Scientist: The site on this DUF4097 domain-containing protein from Actinopolyspora mortivallis is a strand edge beside nonpolar side chains. How does a 65-residue minibinder satisfy the exposed backbone while covering that greasy surface?

Target: MCDRSGAVLLDLRLAAGSVEVTVEDREHAEAVLRLRVPEPPAQSVGVRQVVADTVTSTVVVNGRVVSGGGATVARGRGEVVATARLPRDSSLASETISAWVTARGPLERAEITTVSGDVDVHQAQRVELISTSGDALLVEADDVVATTVSGDLRIDHTRTAWVTSGSGNVWLLAHAPHQPATVWARTVSGDIRVLATETTGPLDCRVGSVSGDVRERV

Starting binder: MELVYEKKLVRPNSVRESKVYKLENGRYLFASVFRYKGEVFQLEIEEEFEVDSLEEAKELIRERE

Predicted starting complex, target first:
Amino acid sequence: MCDRSGAVLLDLRLAAGSVEVTVEDREHAEAVLRLRVPEPPAQSVGVRQVVADTVTSTVVVNGRVVSGGGATVARGRGEVVATARLPRDSSLASETISAWVTARGPLERAEITTVSGDVDVHQAQRVELISTSGDALLVEADDVVATTVSGDLRIDHTRTAWVTSGSGNVWLLAHAPHQPATVWARTVSGDIRVLATETTGPLDCRVGSVSGDVRERV
Amino acid sequence: MELVYEKKLVRPNSVRESKVYKLENGRYLFASVFRYKGEVFQLEIEEEFEVDSLEEAKELIRERE
């Protein structure tokens, strides 16, 4: 009889609000989404407010849509507070406009796309990040591919990183105890700082900026 | 507050329960809970917000059907 983990790929698509994911020792994944709409402003007698904006959420699990078009709000200012508890070895995908994304505990993969939402990933084997202006902190991420336009990126511990940015600053620490590490980073005007721990093995570090400051203390 | 409308939609792996309450201020509270239970994943979506009319609340329910 084989052991079965309940590991899933959870894909959360929402515009505004927050996503908080925690990896736990559990058999089944679960999530709770709460939709809130701020009160409408006071309005004149006889003036009809037209619902023009919709906040939606989509929940996809292992490629299958579980909830599509999720929450629709009357006046475009709603936000979704999403919390999820995932088994070990699960992965997270999330696509947001301004929602903050936080992931705690060891993920296999985190794939996050945002316009302006901030991103905090505490631990993942692989991270793929696309951001326009949202800032990101990746605490422990073995393999990182990241692109920002103006968002800042900090990676505290990584073995392999491939980063591009327009004007966002990039800070990272190569940490691969007695193993090879690779860092490739390019910006147009953002500053780049790359460090390596004393125990990191051979480091292939290729970084450059058109007009930003570049520091390598490897 | 007074419950003035409700609707329950049951599907093989999910249930949505929506309720509308009339508030003392003349507005309406829309409250909806969606629960999904699959083999490896459980989901709950909770919605709660105020709207100006009962018809607006009924439209929100229809949009979720």

Colleague: Every structure and outcome here is computed, with no affinity measured. The binder's fourth strand pairs with the target's backbone from Ala29 to Leu35, while binder Phe41 and Leu43 lie against the nonpolar patch.

Scientist: The first candidate is V40N. Binder Val40, in a loop, touches target Val8 and makes a backbone hydrogen bond with Ala29. Improvement or regression?

Colleague: A predicted improvement, so it becomes the parent sequence. Asn40 keeps the hydrogen bond but loses Val8, which leaves the gain unexplained by contacts.

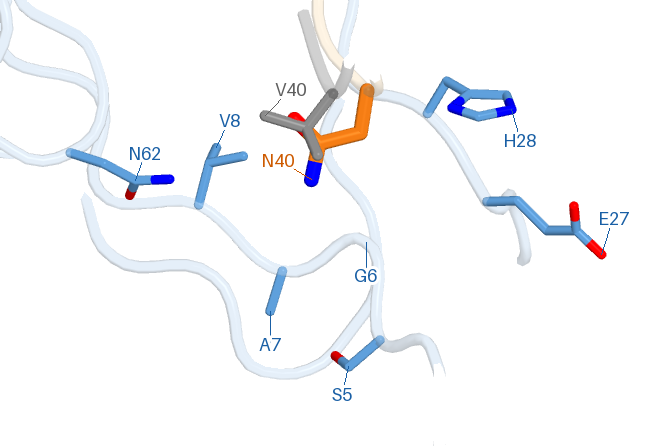
V40N near target Val8 and His28, with the old side chain gray, the new one orange and target residues blue. In every panel, a dashed line is a polar contact in that particular model; the discussion ignores those that don't recur across predictions.

Scientist: With N40W replacing that asparagine, bonded to target Ala29, is the binder stronger or weaker?

Colleague: Far weaker, as modelled. The bond survives, and binder Glu48 gains a backbone bond with target Leu35. The loop may struggle to accommodate the bulky indole.

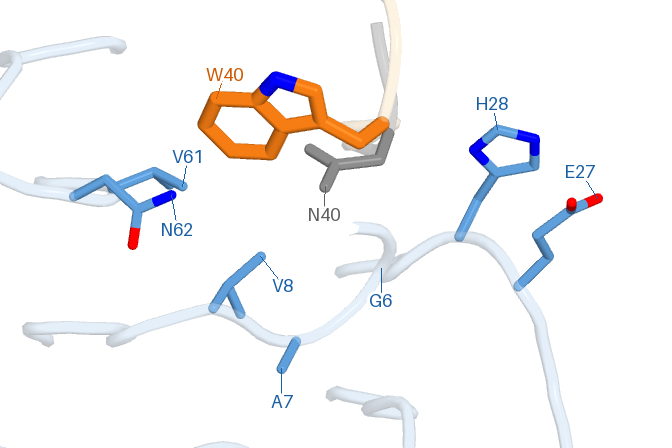
N40W near target Val8, His28 and Val61.

Scientist: Binder Phe41 contacts target Leu10, Ala29, Ala31, Val59 and Val61, while binder Glu50 grazes target Arg75. Does F41Y/E50Q strengthen the hold?

Colleague: No, predicted binding gets much weaker, and no reliable pose emerges. Burying a hydroxyl among nonpolar groups could be costly, though either mutation might be responsible.

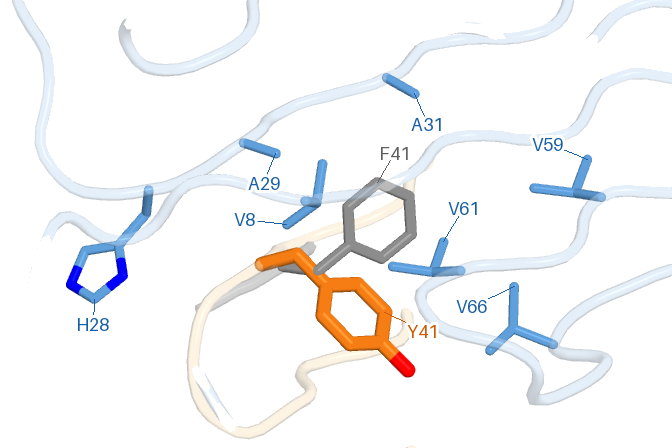
F41Y near target Ala29, Ala31, Val59 and Val61.

Scientist: On the pairing strand, binder Gln42 bonds to the backbone of target Ala29 and Ala31, and binder Glu44 to Ala31 and Leu33. What's the verdict on Q42S/E44R?

Colleague: Favourable: computed binding improves, and both carry forward. The backbone bonds persist, Arg44 lies against target Val32, and binder Phe41 reaches target Val66. Arginine's long stem plausibly covers the valine, but the mutations share the credit.

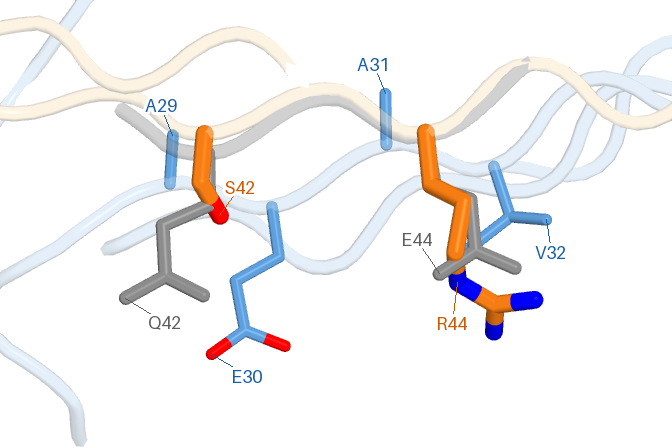
Q42S/E44R beside target Ala29, Glu30, Ala31 and Val32.

Scientist: In the binder's helix, Arg64 rests on target Ala71. Is R64H an improvement or a regression?

Colleague: Neither; it's predicted to perform on par, so the parent sequence stays. His64 only brushes target Gly70 and Ala71, and binder Leu60 trades target Thr72 for Val73. These contacts seem peripheral.

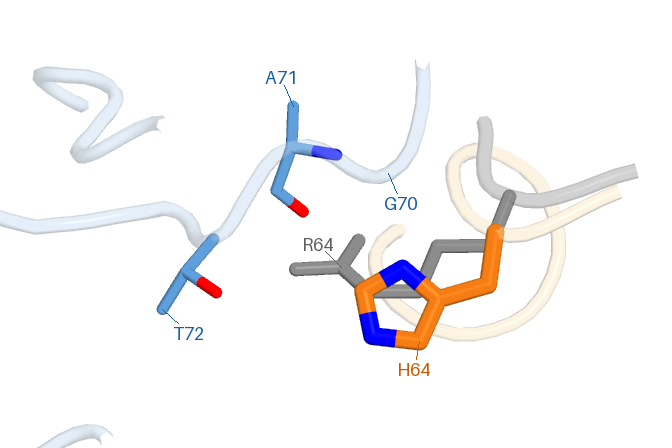
R64H near target Gly70, Ala71 and Thr72.

Scientist: Binder Asp52 sits in a loop without lasting target contact. Would D52E be stronger or weaker?

Colleague: Comparable in the prediction, and it isn't kept. Glu52 finds no partner either, so lengthening the acid probably changes little.

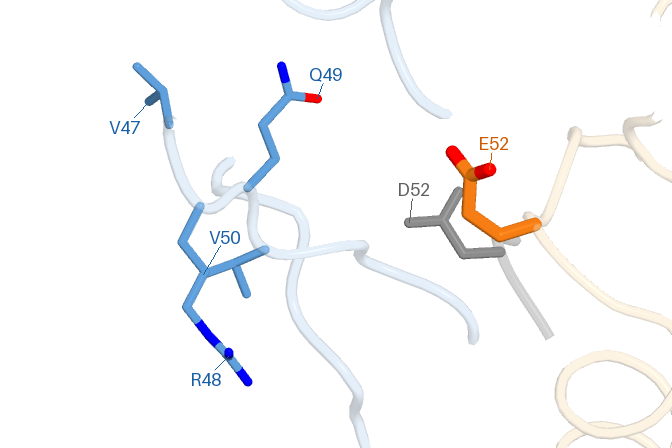
D52E with target Val47, Arg48, Gln49 and Val50.

Scientist: Back to binder Arg64, against target Ala71. Does R64T tighten binding?

Colleague: No, modelled binding stays roughly level, and arginine remains. The pose shifts, Thr64 meets target Val73, and binder Leu60 leaves target Thr72. Position 64 apparently needs neither length nor charge.

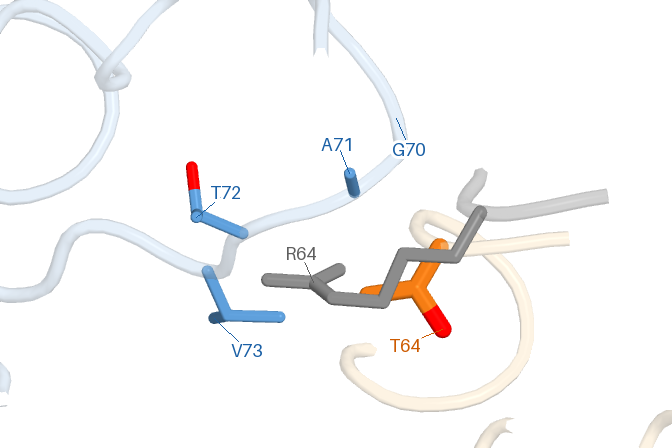
R64T near target Ala71, Thr72 and Val73.

Scientist: Binder Glu56, also helical, just skims target Val50 and Ala74. Your verdict on E56H?

Colleague: Neutral, with predicted binding unchanged, so it's left behind. His56 makes no persistent contact, suggesting those glancing touches contribute little.

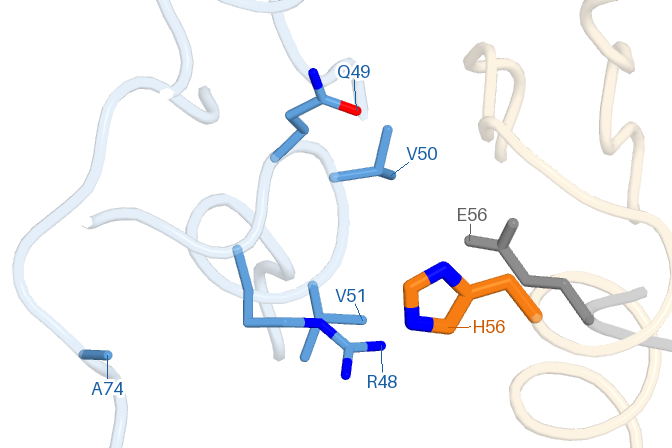
E56H with target Val50 and Ala74.

Scientist: Binder Gly38 has no regular contact, binder Glu39 grazes target His28, and binder Ile45 sits on target Leu33. Is G38D/E39D/I45V an improvement or a regression?

Colleague: A computed improvement, and all three join the parent sequence. Asp38 brushes His28, Asp39 hydrogen-bonds to it through backbone, and Val45 still covers Leu33. The pose shifts: binder Phe34 gains target Ser67, binder Phe49 gains target Thr54, and binder Leu60 loses target Thr72. Better seating may explain it, but no mutation is isolated.

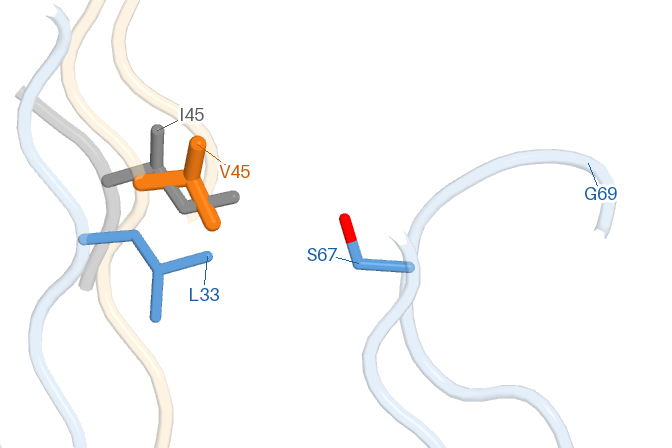
I45V near target Leu33, Ser67 and Gly69.

Scientist: Binder Leu60 now leans on target Thr54. Stronger or weaker with L60A?

Colleague: Neither, by prediction, and leucine stays. Ala60 falls out of contact, and binder Phe49 also loses Thr54, so covering that threonine looks optional.

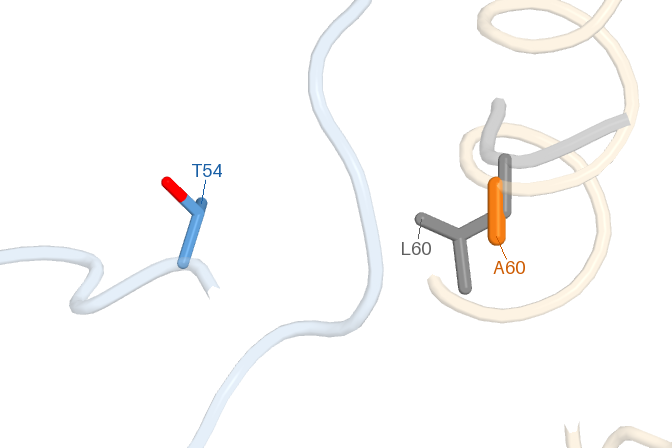
L60A near target Thr54.

Scientist: Binder Asn40 still has its backbone bond to target Ala29. Does N40I strengthen the hold?

Colleague: No, expected binding is about the same, so asparagine stays. Ile40 keeps the bond, though binder Asp39 loses target His28 and binder Phe49 loses target Thr54. Tolerating isoleucine argues against a strict need for polarity here.

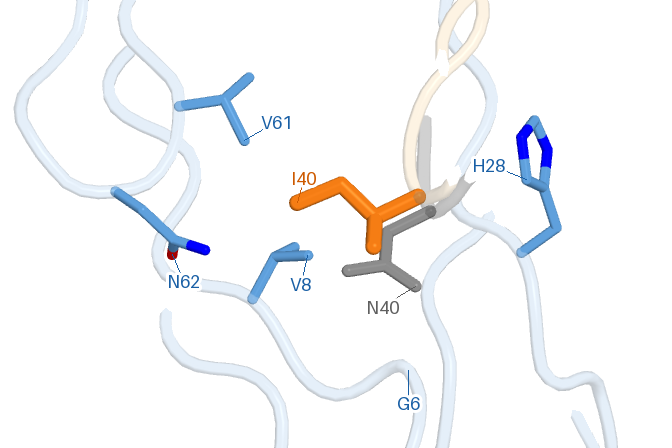
N40I near target Val8, His28 and Val61.

Scientist: Binder Glu50, on the pairing strand, now has no stable target contact. What's the verdict on E50S?

Colleague: Neutral in the model, and not adopted. Ser50 is equally unengaged, and binder Phe49 slips off target Thr54. The acid seems dispensable, which points suspicion toward tyrosine in F41Y/E50Q without proving it.

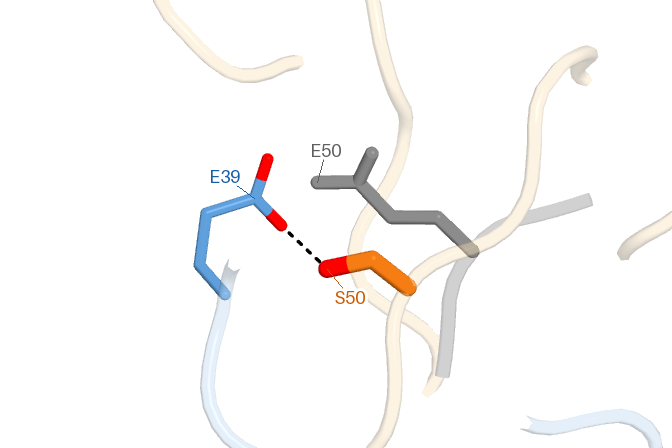
E50S with target Glu39.

Scientist: Binder Asn40 bonds to target Ala29. Binder Glu46 pairs with the backbone of target Leu33 and Leu35, and lies against Arg34 in a salt bridge. Is N40L/E46R an improvement or a regression?

Colleague: Neither; it's predicted on par and isn't kept, but the pose is different. Leu40 merely grazes target Gly6. Arg46 pairs with target Ala31 and Leu33 and touches Val32, with Arg34's like charge nearby. The strand seems to slide two residues, so this says little about reversing the charge within the original pose.

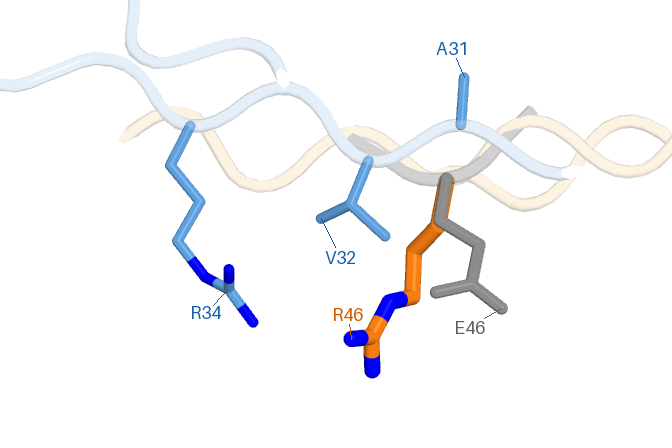
E46R near target Ala31, Val32 and Arg34, with the old binder laid onto the new pose.

Scientist: Binder Phe34 touches target Ser67, binder Phe41 covers the patch around target Leu10, Val59 and Val61, and binder Phe49 meets target Thr54. Would F34N/F41I/F49M be stronger or weaker?

Colleague: Comparable, as computed, so the phenylalanines remain. Asn34 disengages, Ile41 touches just target Ala29 and Val61, and Met49 reaches target Val37 and Thr54. Binder Asp39 and Ser42 lose their bonds to target His28, while binder Glu48 gains one with target Leu35. A smaller nonpolar residue may suffice at 41, although the other changes could be compensating.

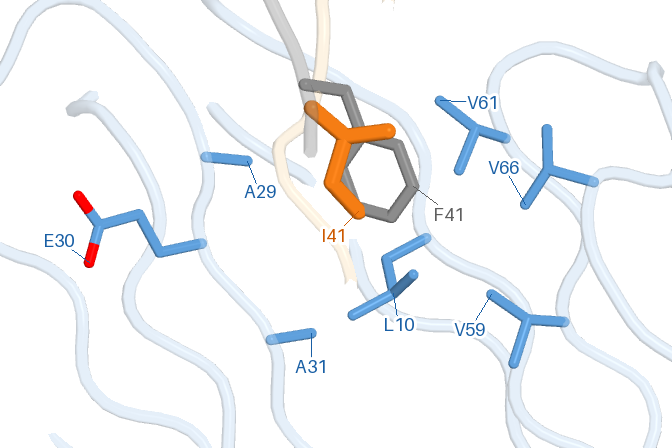
F41I near target Leu10, Ala29, Val59 and Val61.

Scientist: Binder Leu43 nestles against target Ala31 and Val59, and binder Leu60 against target Thr54. Does L43H/L60G strengthen binding?

Colleague: No, it's predicted to be far weaker. In a shifted pose, His43 hydrogen-bonds to target Ser67 and Ala31's backbone and touches Leu33 and Val59. Gly60 makes no lasting contact, binder Ser42 loses target His28, and binder Phe49 loses target Thr54. Since L60A is tolerated, a polar ring in the greasy patch is suspect, but glycine could also destabilize the helix.

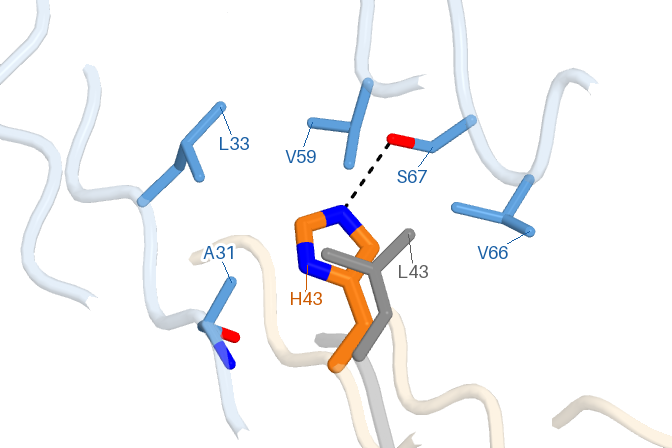
L43H near target Ala31, Leu33, Val59 and Ser67.

Scientist: And the verdict on L43W, replacing that same leucine against target Ala31 and Val59?

Colleague: Unfavourable, with weaker predicted binding. Trp43 keeps both contacts and adds target Leu33, but the pose shifts. Binder Val45 gains target Thr72, and binder Glu48 gains a backbone bond with target Leu35 and a salt bridge with Arg36. Binder Phe34 and Phe49 lose target Ser67 and Thr54. The large ring probably fits less well than leucine despite the added contacts.

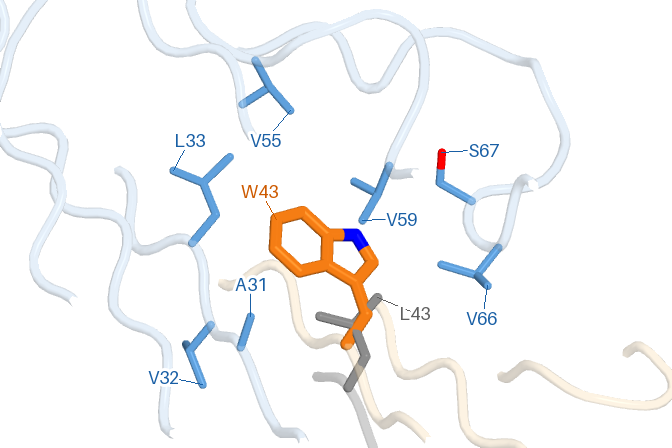
L43W near target Ala31, Leu33, Val59 and Val66.

Scientist: Which design is best overall?

Colleague: The one carrying G38D/E39D/V40N/Q42S/E44R/I45V. It has a confidently modelled interface and is predicted to bind far better than the starting design.

Final binder: MELVYEKKLVRPNSVRESKVYKLENGRYLFASVFRYKDDNFSLRVEEEFEVDSLEEAKELIRERE

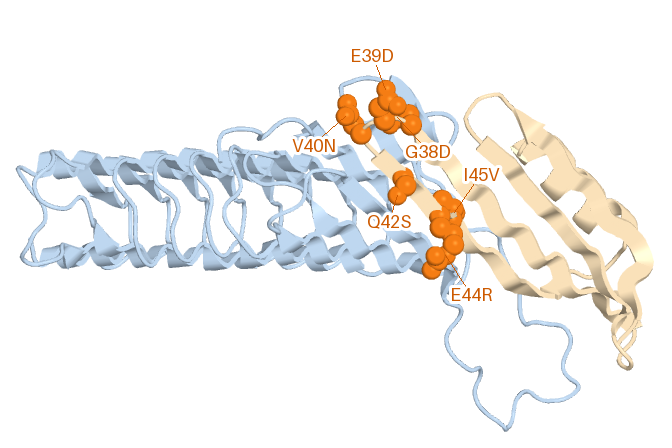
The final complex, with the target pale blue, the binder pale orange and side chains that differ from the start as orange spheres.

Scientist: So what does this target want from a binder?

Colleague: The predictions favor a strand whose positions 40, 42, 44 and 46 pair with the target's backbone from Ala29 to Leu35. Between them, binder positions 41, 43 and 45 suit nonpolar side chains: phenylalanine over target Leu10, Val59 and Val61, leucine against Ala31 and Val59, and valine on Leu33. On the other face, the favored design has Ser42, Arg44 over target Val32, and Glu46 opposite target Arg34. Its loop places Asp38 and Asp39 by target His28, followed by Asn40 or, comparably, isoleucine.

Binder positions 50, 52, 56, 60 and 64 look more forgiving. The predictions argue against tryptophan at 40 or 43 and, less certainly, against tyrosine at 41, histidine at 43 or glycine in the helix.